Side-chain edits in a minibinder against a bacterial histidine kinase domain-containing protein

Target sequence: MGAHFNVSLDLPHAGTIASRIVRFVETRSGSEGDGDGELVRIAEEIHDALVGCSMSGENPPEAEARELRERVAALARELVDRIEAVGAAHDRLGQHVRNLFECLELGEEGAEISLRAGEDPSSIQRPV

Starting minibinder, 69 residues: SLEEKKKKMMENYSFLELEELGKEKNNPEMEKIINETKEDYKKMDMAERRPYLKEKEKELIDVYLKSQQ

Here is the predicted structure of the unmutated complex.
Amino acid sequence: MGAHFNVSLDLPHAGTIASRIVRFVETRSGSEGDGDGELVRIAEEIHDALVGCSMSGENPPEAEARELRERVAALARELVDRIEAVGAAHDRLGQHVRNLFECLELGEEGAEISLRAGEDPSSIQRPV
Amino acid sequence: SLEEKKKKMMENYSFLELEELGKEKNNPEMEKIINETKEDYKKMDMAERRPYLKEKEKELIDVYLKSQQ
């Protein structure tokens, strides 16, 4: 129990990551062949779930926080499935997905699913 | 310089980060905009929410930079 953080402690960070995911997906949607906007729609649902919870102004109870984490994780898995299906994998997107799962306390899954989303383990930094 | 600061903040600050900034600076005009945004956000369809937040992020940044002179 002492090592368990509720979602409200991580919400600003998770919401920021969700904002970065949706911005990335929107920028690439027209050039990556997301023809019906499904990647954008799923990314917007993740963003709305996390940012919307922060907008309510109240910390969710533990049960609601767990349900929020489970819902966002399910949406993120669906997002990654769609990324793979349309060939939109990208190192930066994979990094955002990993960071999101870490905020949801699902870091082991995050380490695996980020590779499906395109994270390149050999290029942790991309200085240019 | 104000144009560069505005552009940089618009690229780097989400609504949630601007909320934290308004609290840290005790900026009552920012807090008013944030509270009104939260009330309006609840009433919106999902498709309207992100464009609305982008508009409010711009408004919050303008208010913040004006307060810094």

The target is a bacterial signal transduction histidine kinase subgroup 3 dimerisation and phosphoacceptor domain-containing protein, or possibly one domain of it. The site is helical and spans two stretches, P12 to E26 and E44 to S56. It combines charged residues, including R23, E26 and D48, with a less polar surface around V51, G52 and M55. All structures and binding outcomes described here are computed, not measured.

Each variant is built on and compared with the working design, the best so far, which is initially the starting minibinder. Edited residues always belong to the binder, and their partners to the target.

The first edit, L16→E, replaces a helix 2 leucine that rests against G15 and S54. It is predicted to impair binding and yields no reliable bound arrangement. A carboxylate is probably costly to bury here.

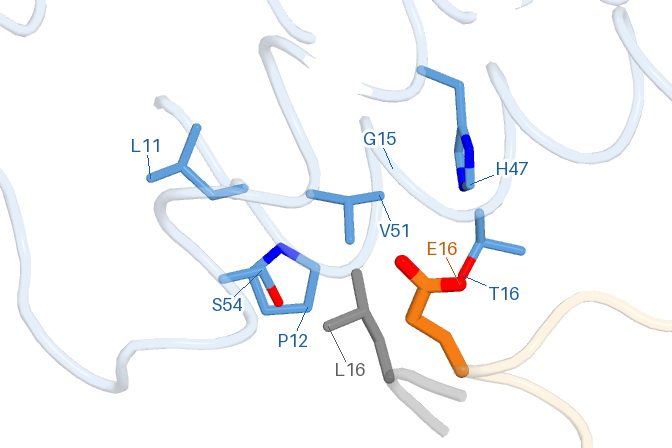
L16→E near target G15 and S54, with the old side chain gray, the new one orange and target residues blue. Throughout, dashed lines are the polar contacts of just the one model drawn; a bond that most other predictions lack is treated as absent in the text.

E19→T changes a helix 2 glutamate with no consistent partner. Predicted binding is essentially unchanged, and the edit is not kept. Threonine finds no lasting contact either, suggesting that this charge contributes little.

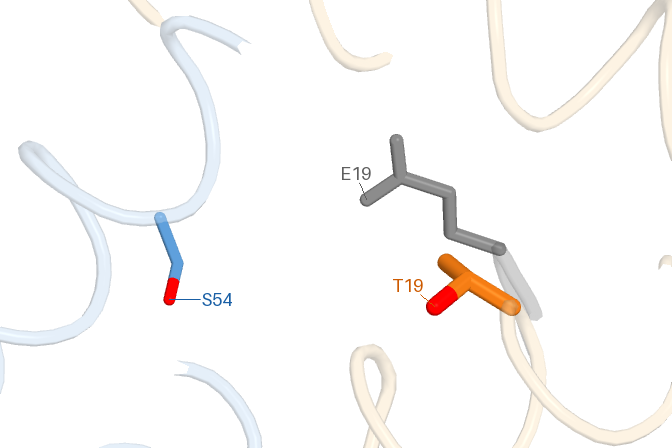
E19→T beside target S54.

R50→T and L53→Y come together in helix 4, where R50 forms a salt bridge with E26 and lies against V22 and H47, while L53 meets M55. The pair is predicted to impair binding severely, leaving the binder's placement uncertain. Threonine cannot replace the salt bridge and tyrosine may crowd the interface, but their effects cannot be separated.

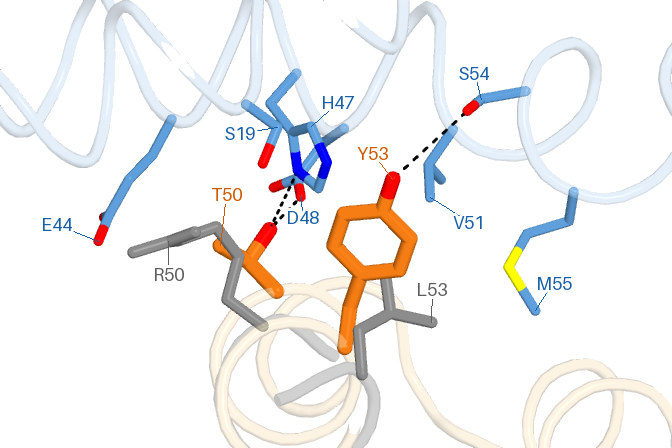
R50→T and L53→Y with target H47, V51 and M55.

R50→K alters only the arginine that reaches V22, E26 and H47. This is predicted to impair binding, and no dependable complex emerges. Since lysine retains the charge, arginine's reach or its flat, hydrogen-bonding guanidinium group seems to matter.

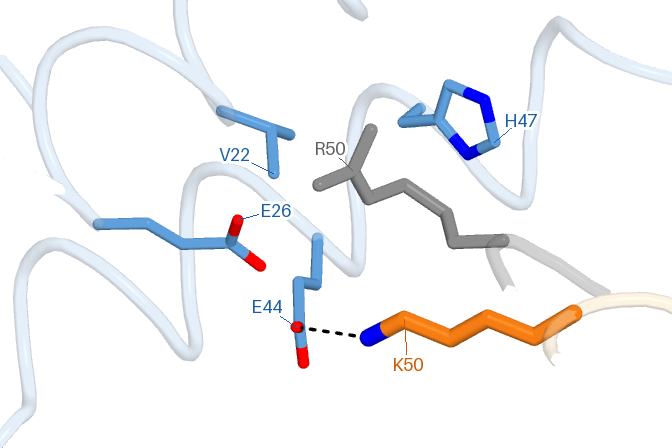
R50→K with target V22, E26 and H47.

In helix 2, E17→L replaces a glutamate lying against T16. Leucine is predicted to impair binding. Its contacts are unresolved, but a hydrocarbon side chain may suit the polar surroundings of target T16 and R20 poorly.

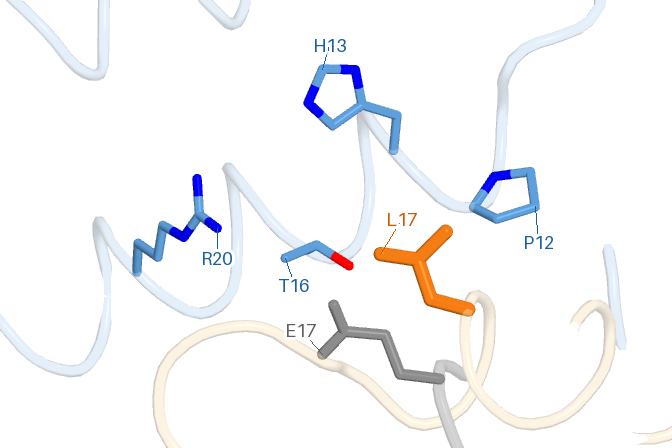
E17→L near target T16 and R20.

E17→H changes the same neighbour of T16, alongside M46→F in helix 4, where methionine lies across E44, E45 and D48. Together they are predicted to impair binding. With no trustworthy arrangement to inspect, this variant alone cannot show which edit is responsible.

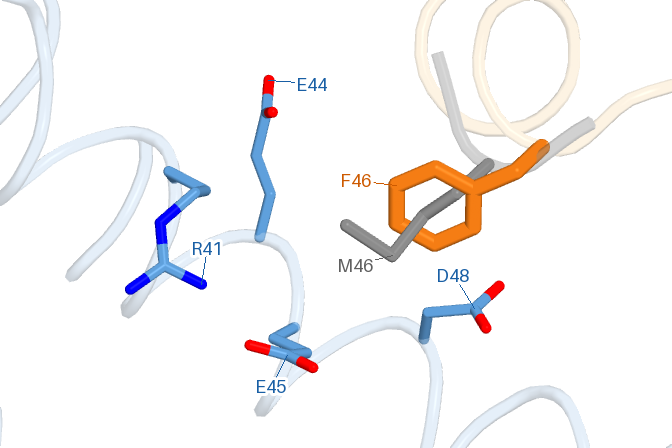
M46→F with target E44, E45 and D48.

Y13→W and S14→A alter the loop before helix 2, where Y13 grazes R23 and S14 lightly meets T16, S19 and R23. The prediction is impaired binding, without a well-defined complex. Such faint original contacts offer little explanation.

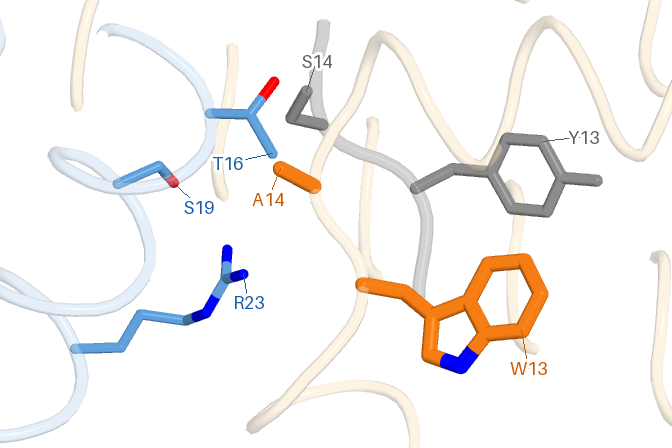
Y13→W and S14→A with target T16, S19 and R23.

S14→A alone removes the hydroxyl near T16, S19 and R23. It too is predicted to impair binding and leaves the docking uncertain. Serine just before a helix often caps it, so the hydroxyl may support local structure as well as polar contact.

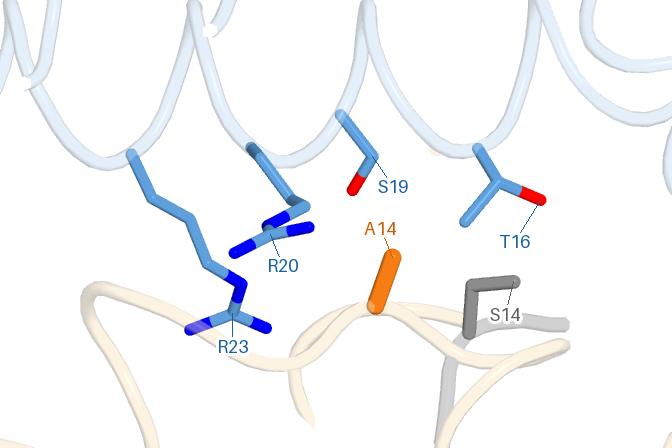
S14→A with target T16, S19, R20 and R23.

F15→W enlarges a helix 2 ring resting on M55, while R50→H replaces the partner of V22, E26 and H47. A large impairment of binding is predicted, with no settled placement. Shorter and mostly neutral, histidine probably loses the salt bridge, although tryptophan may also contribute.

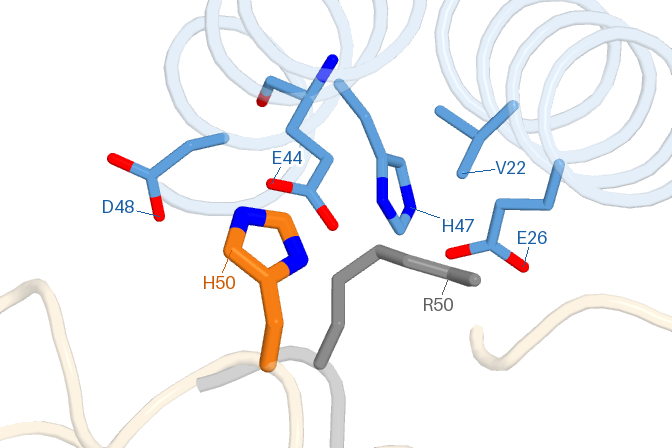
R50→H with target V22, E26 and H47.

Y41→W changes a helix 3 tyrosine that hydrogen-bonds to D48 and leans on M55. The edit is predicted to impair binding greatly, and new contacts cannot be assigned. Tryptophan lacks the hydroxyl and may be too broad for this space.

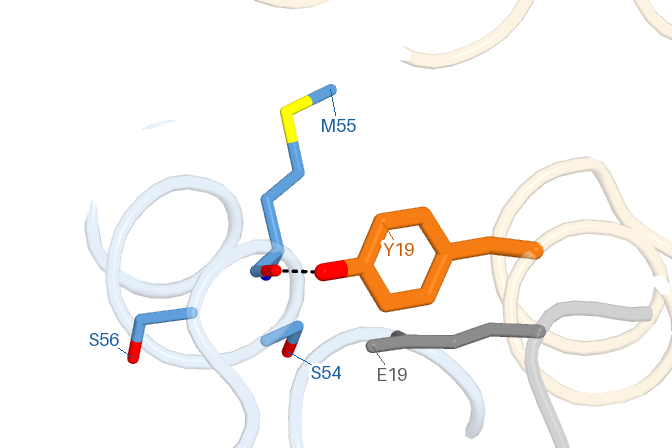
Y41→W laid onto the working design's pose, near target D48, G52 and M55.

Y41→V shrinks that partner of D48 and M55, while Y13→Q changes the loop residue brushing R23. Again the variant is predicted to impair binding sharply, with no reliable complex. Glutamine's share is unknown, but both replacements of Y41 are consistent with a need for its ring and hydroxyl.

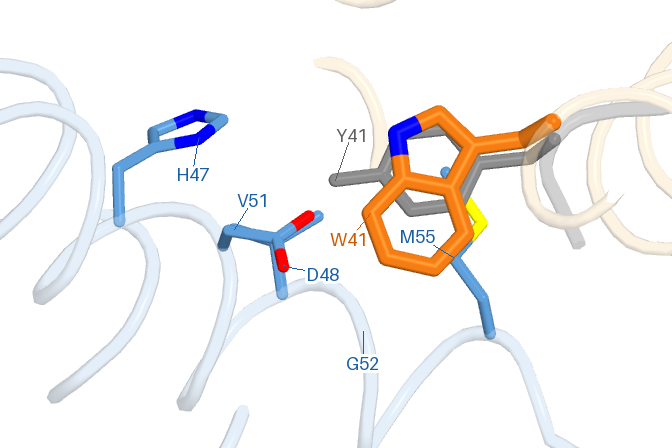
NOTE



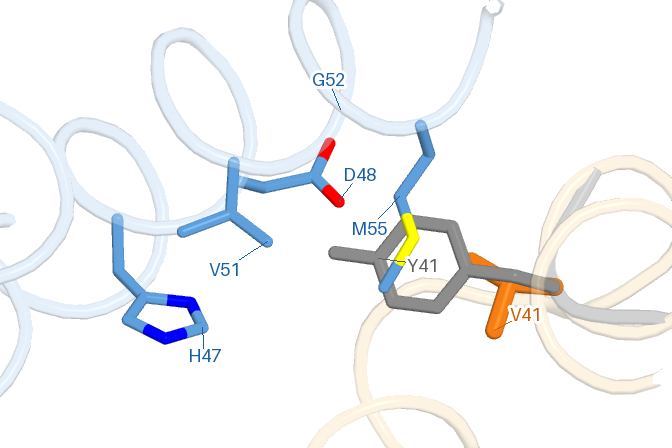
Y41→V laid onto the working design's pose, near target D48, V51 and M55.

K42→N replaces a helix 3 lysine skimming M55 and S56, and M46→F replaces the methionine over E44, E45 and D48. The pair is predicted to improve binding greatly and becomes the working design. N42 hydrogen-bonds to the backbone of G52, F46 retains methionine's partners, and binder Y41 gains contact with V51 and G52. The short amide plausibly seats helix 3 more closely. Neither edit is tested alone, however, and M46→F also appeared in an unfavorable pair.

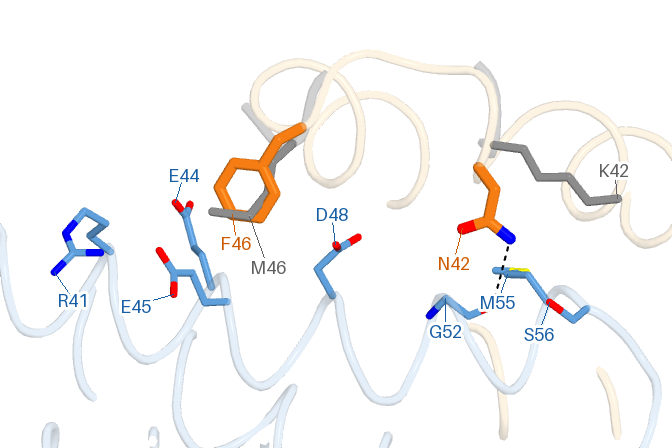
K42→N and M46→F with target E44, E45, D48, G52 and M55.

On this background, E17→Q neutralizes a glutamate that touches T16 and now forms a salt bridge with R20, while N42→Y replaces the amide bonded to G52. These edits are predicted to impair binding heavily, and the binder has no clear position. Loss of either polar interaction, or tyrosine's bulk, could be responsible.

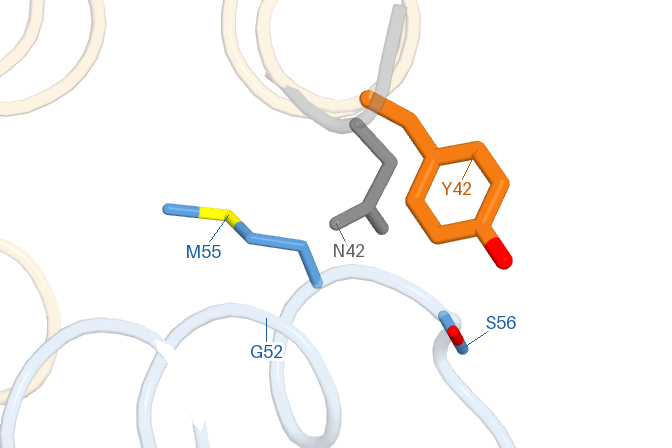
N42→Y laid onto the working design's pose, near target G52, M55 and S56.

K54→A truncates a helix 4 lysine that forms a salt bridge with E26. Binding is predicted to stay about the same, so K54 is retained. Alanine makes no persistent contact; the bridge may be dispensable because binder R50 also pairs with E26.

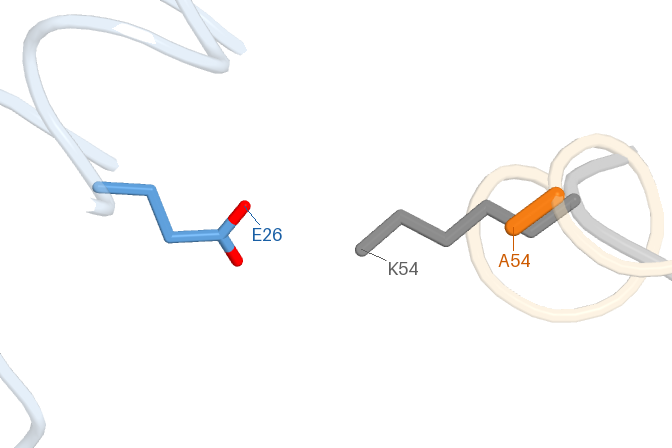
K54→A beside target E26.

Y13→M changes a loop residue whose backbone now hydrogen-bonds to R23, and L53→I changes one that only skirts H47, V51 and M55. The variant is predicted to improve binding, and both edits are carried forward. M13 keeps the backbone bond, and I53 lightly touches H47 and M55. Binder N12 gains a backbone bond to R23 and binder T37 meets M55, although R50 loses H47 and approaches the like-charged R23. A small reseating of the binder may explain the gain, which cannot be assigned to either edit.

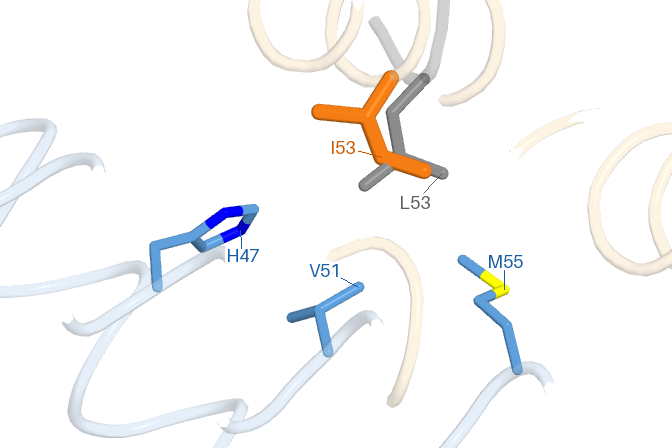
L53→I with target H47, V51 and M55.

L16→P replaces the leucine now resting on P12, G15 and S54. Proline is predicted to improve binding and joins the working design. It keeps contact with P12 and G15, and binder I53 settles against H47, while binder N12 loses its bond to R23 and binder S14 its hydrogen bond and packing with T16. Proline is often tolerated in a helix's first turn, and its compact, uncharged ring may fit this surface better than leucine or glutamate.

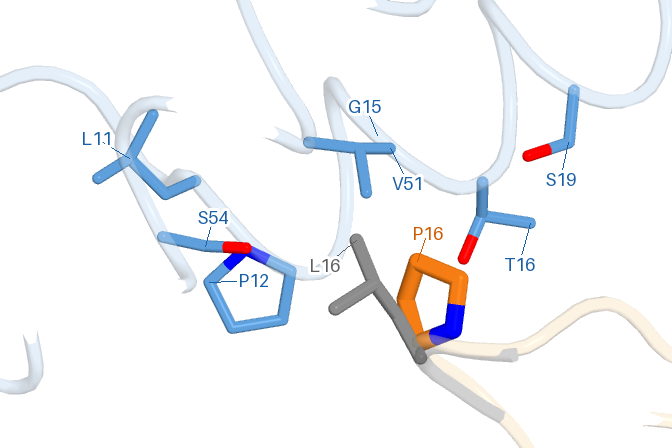
L16→P with target P12, G15 and S54.

The best design overall carries Y13→M, L16→P, K42→N, M46→F and L53→I. Together these edits are predicted to improve binding greatly over the start, and the interface is modelled with confidence.

Final sequence: SLEEKKKKMMENMSFPELEELGKEKNNPEMEKIINETKEDYNKMDFAERRPYIKEKEKELIDVYLKSQQ

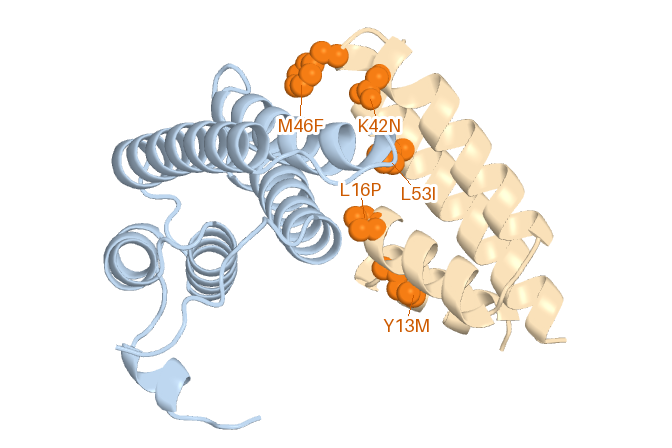
The final complex, with the target pale blue, the binder pale orange and side chains that differ from the start as orange spheres.

The predictions favor a binder anchored on target D48, G52 and M55. Binder position 41 appears to need tyrosine, which touches all three, supported by a short amide at 42 that bonds to the G52 backbone. Binder F15, T37 and K38 gather around M55, F46 lies across E44, E45 and D48, R49 pairs with D48, and I53 meets H47.

Along the other stretch, the predictions favor arginine at binder position 50 facing E26, a compact nonpolar residue at 16 against P12 and G15, serine at 14, and glutamate at 17 near T16 and R20. Target R23 is held by binder E57 and the backbones of E11 and M13, while the salt bridge from K54 appears optional. They disfavor tryptophan at 41, even lysine at 50, glutamate at 16, leucine at 17 and alanine at 14.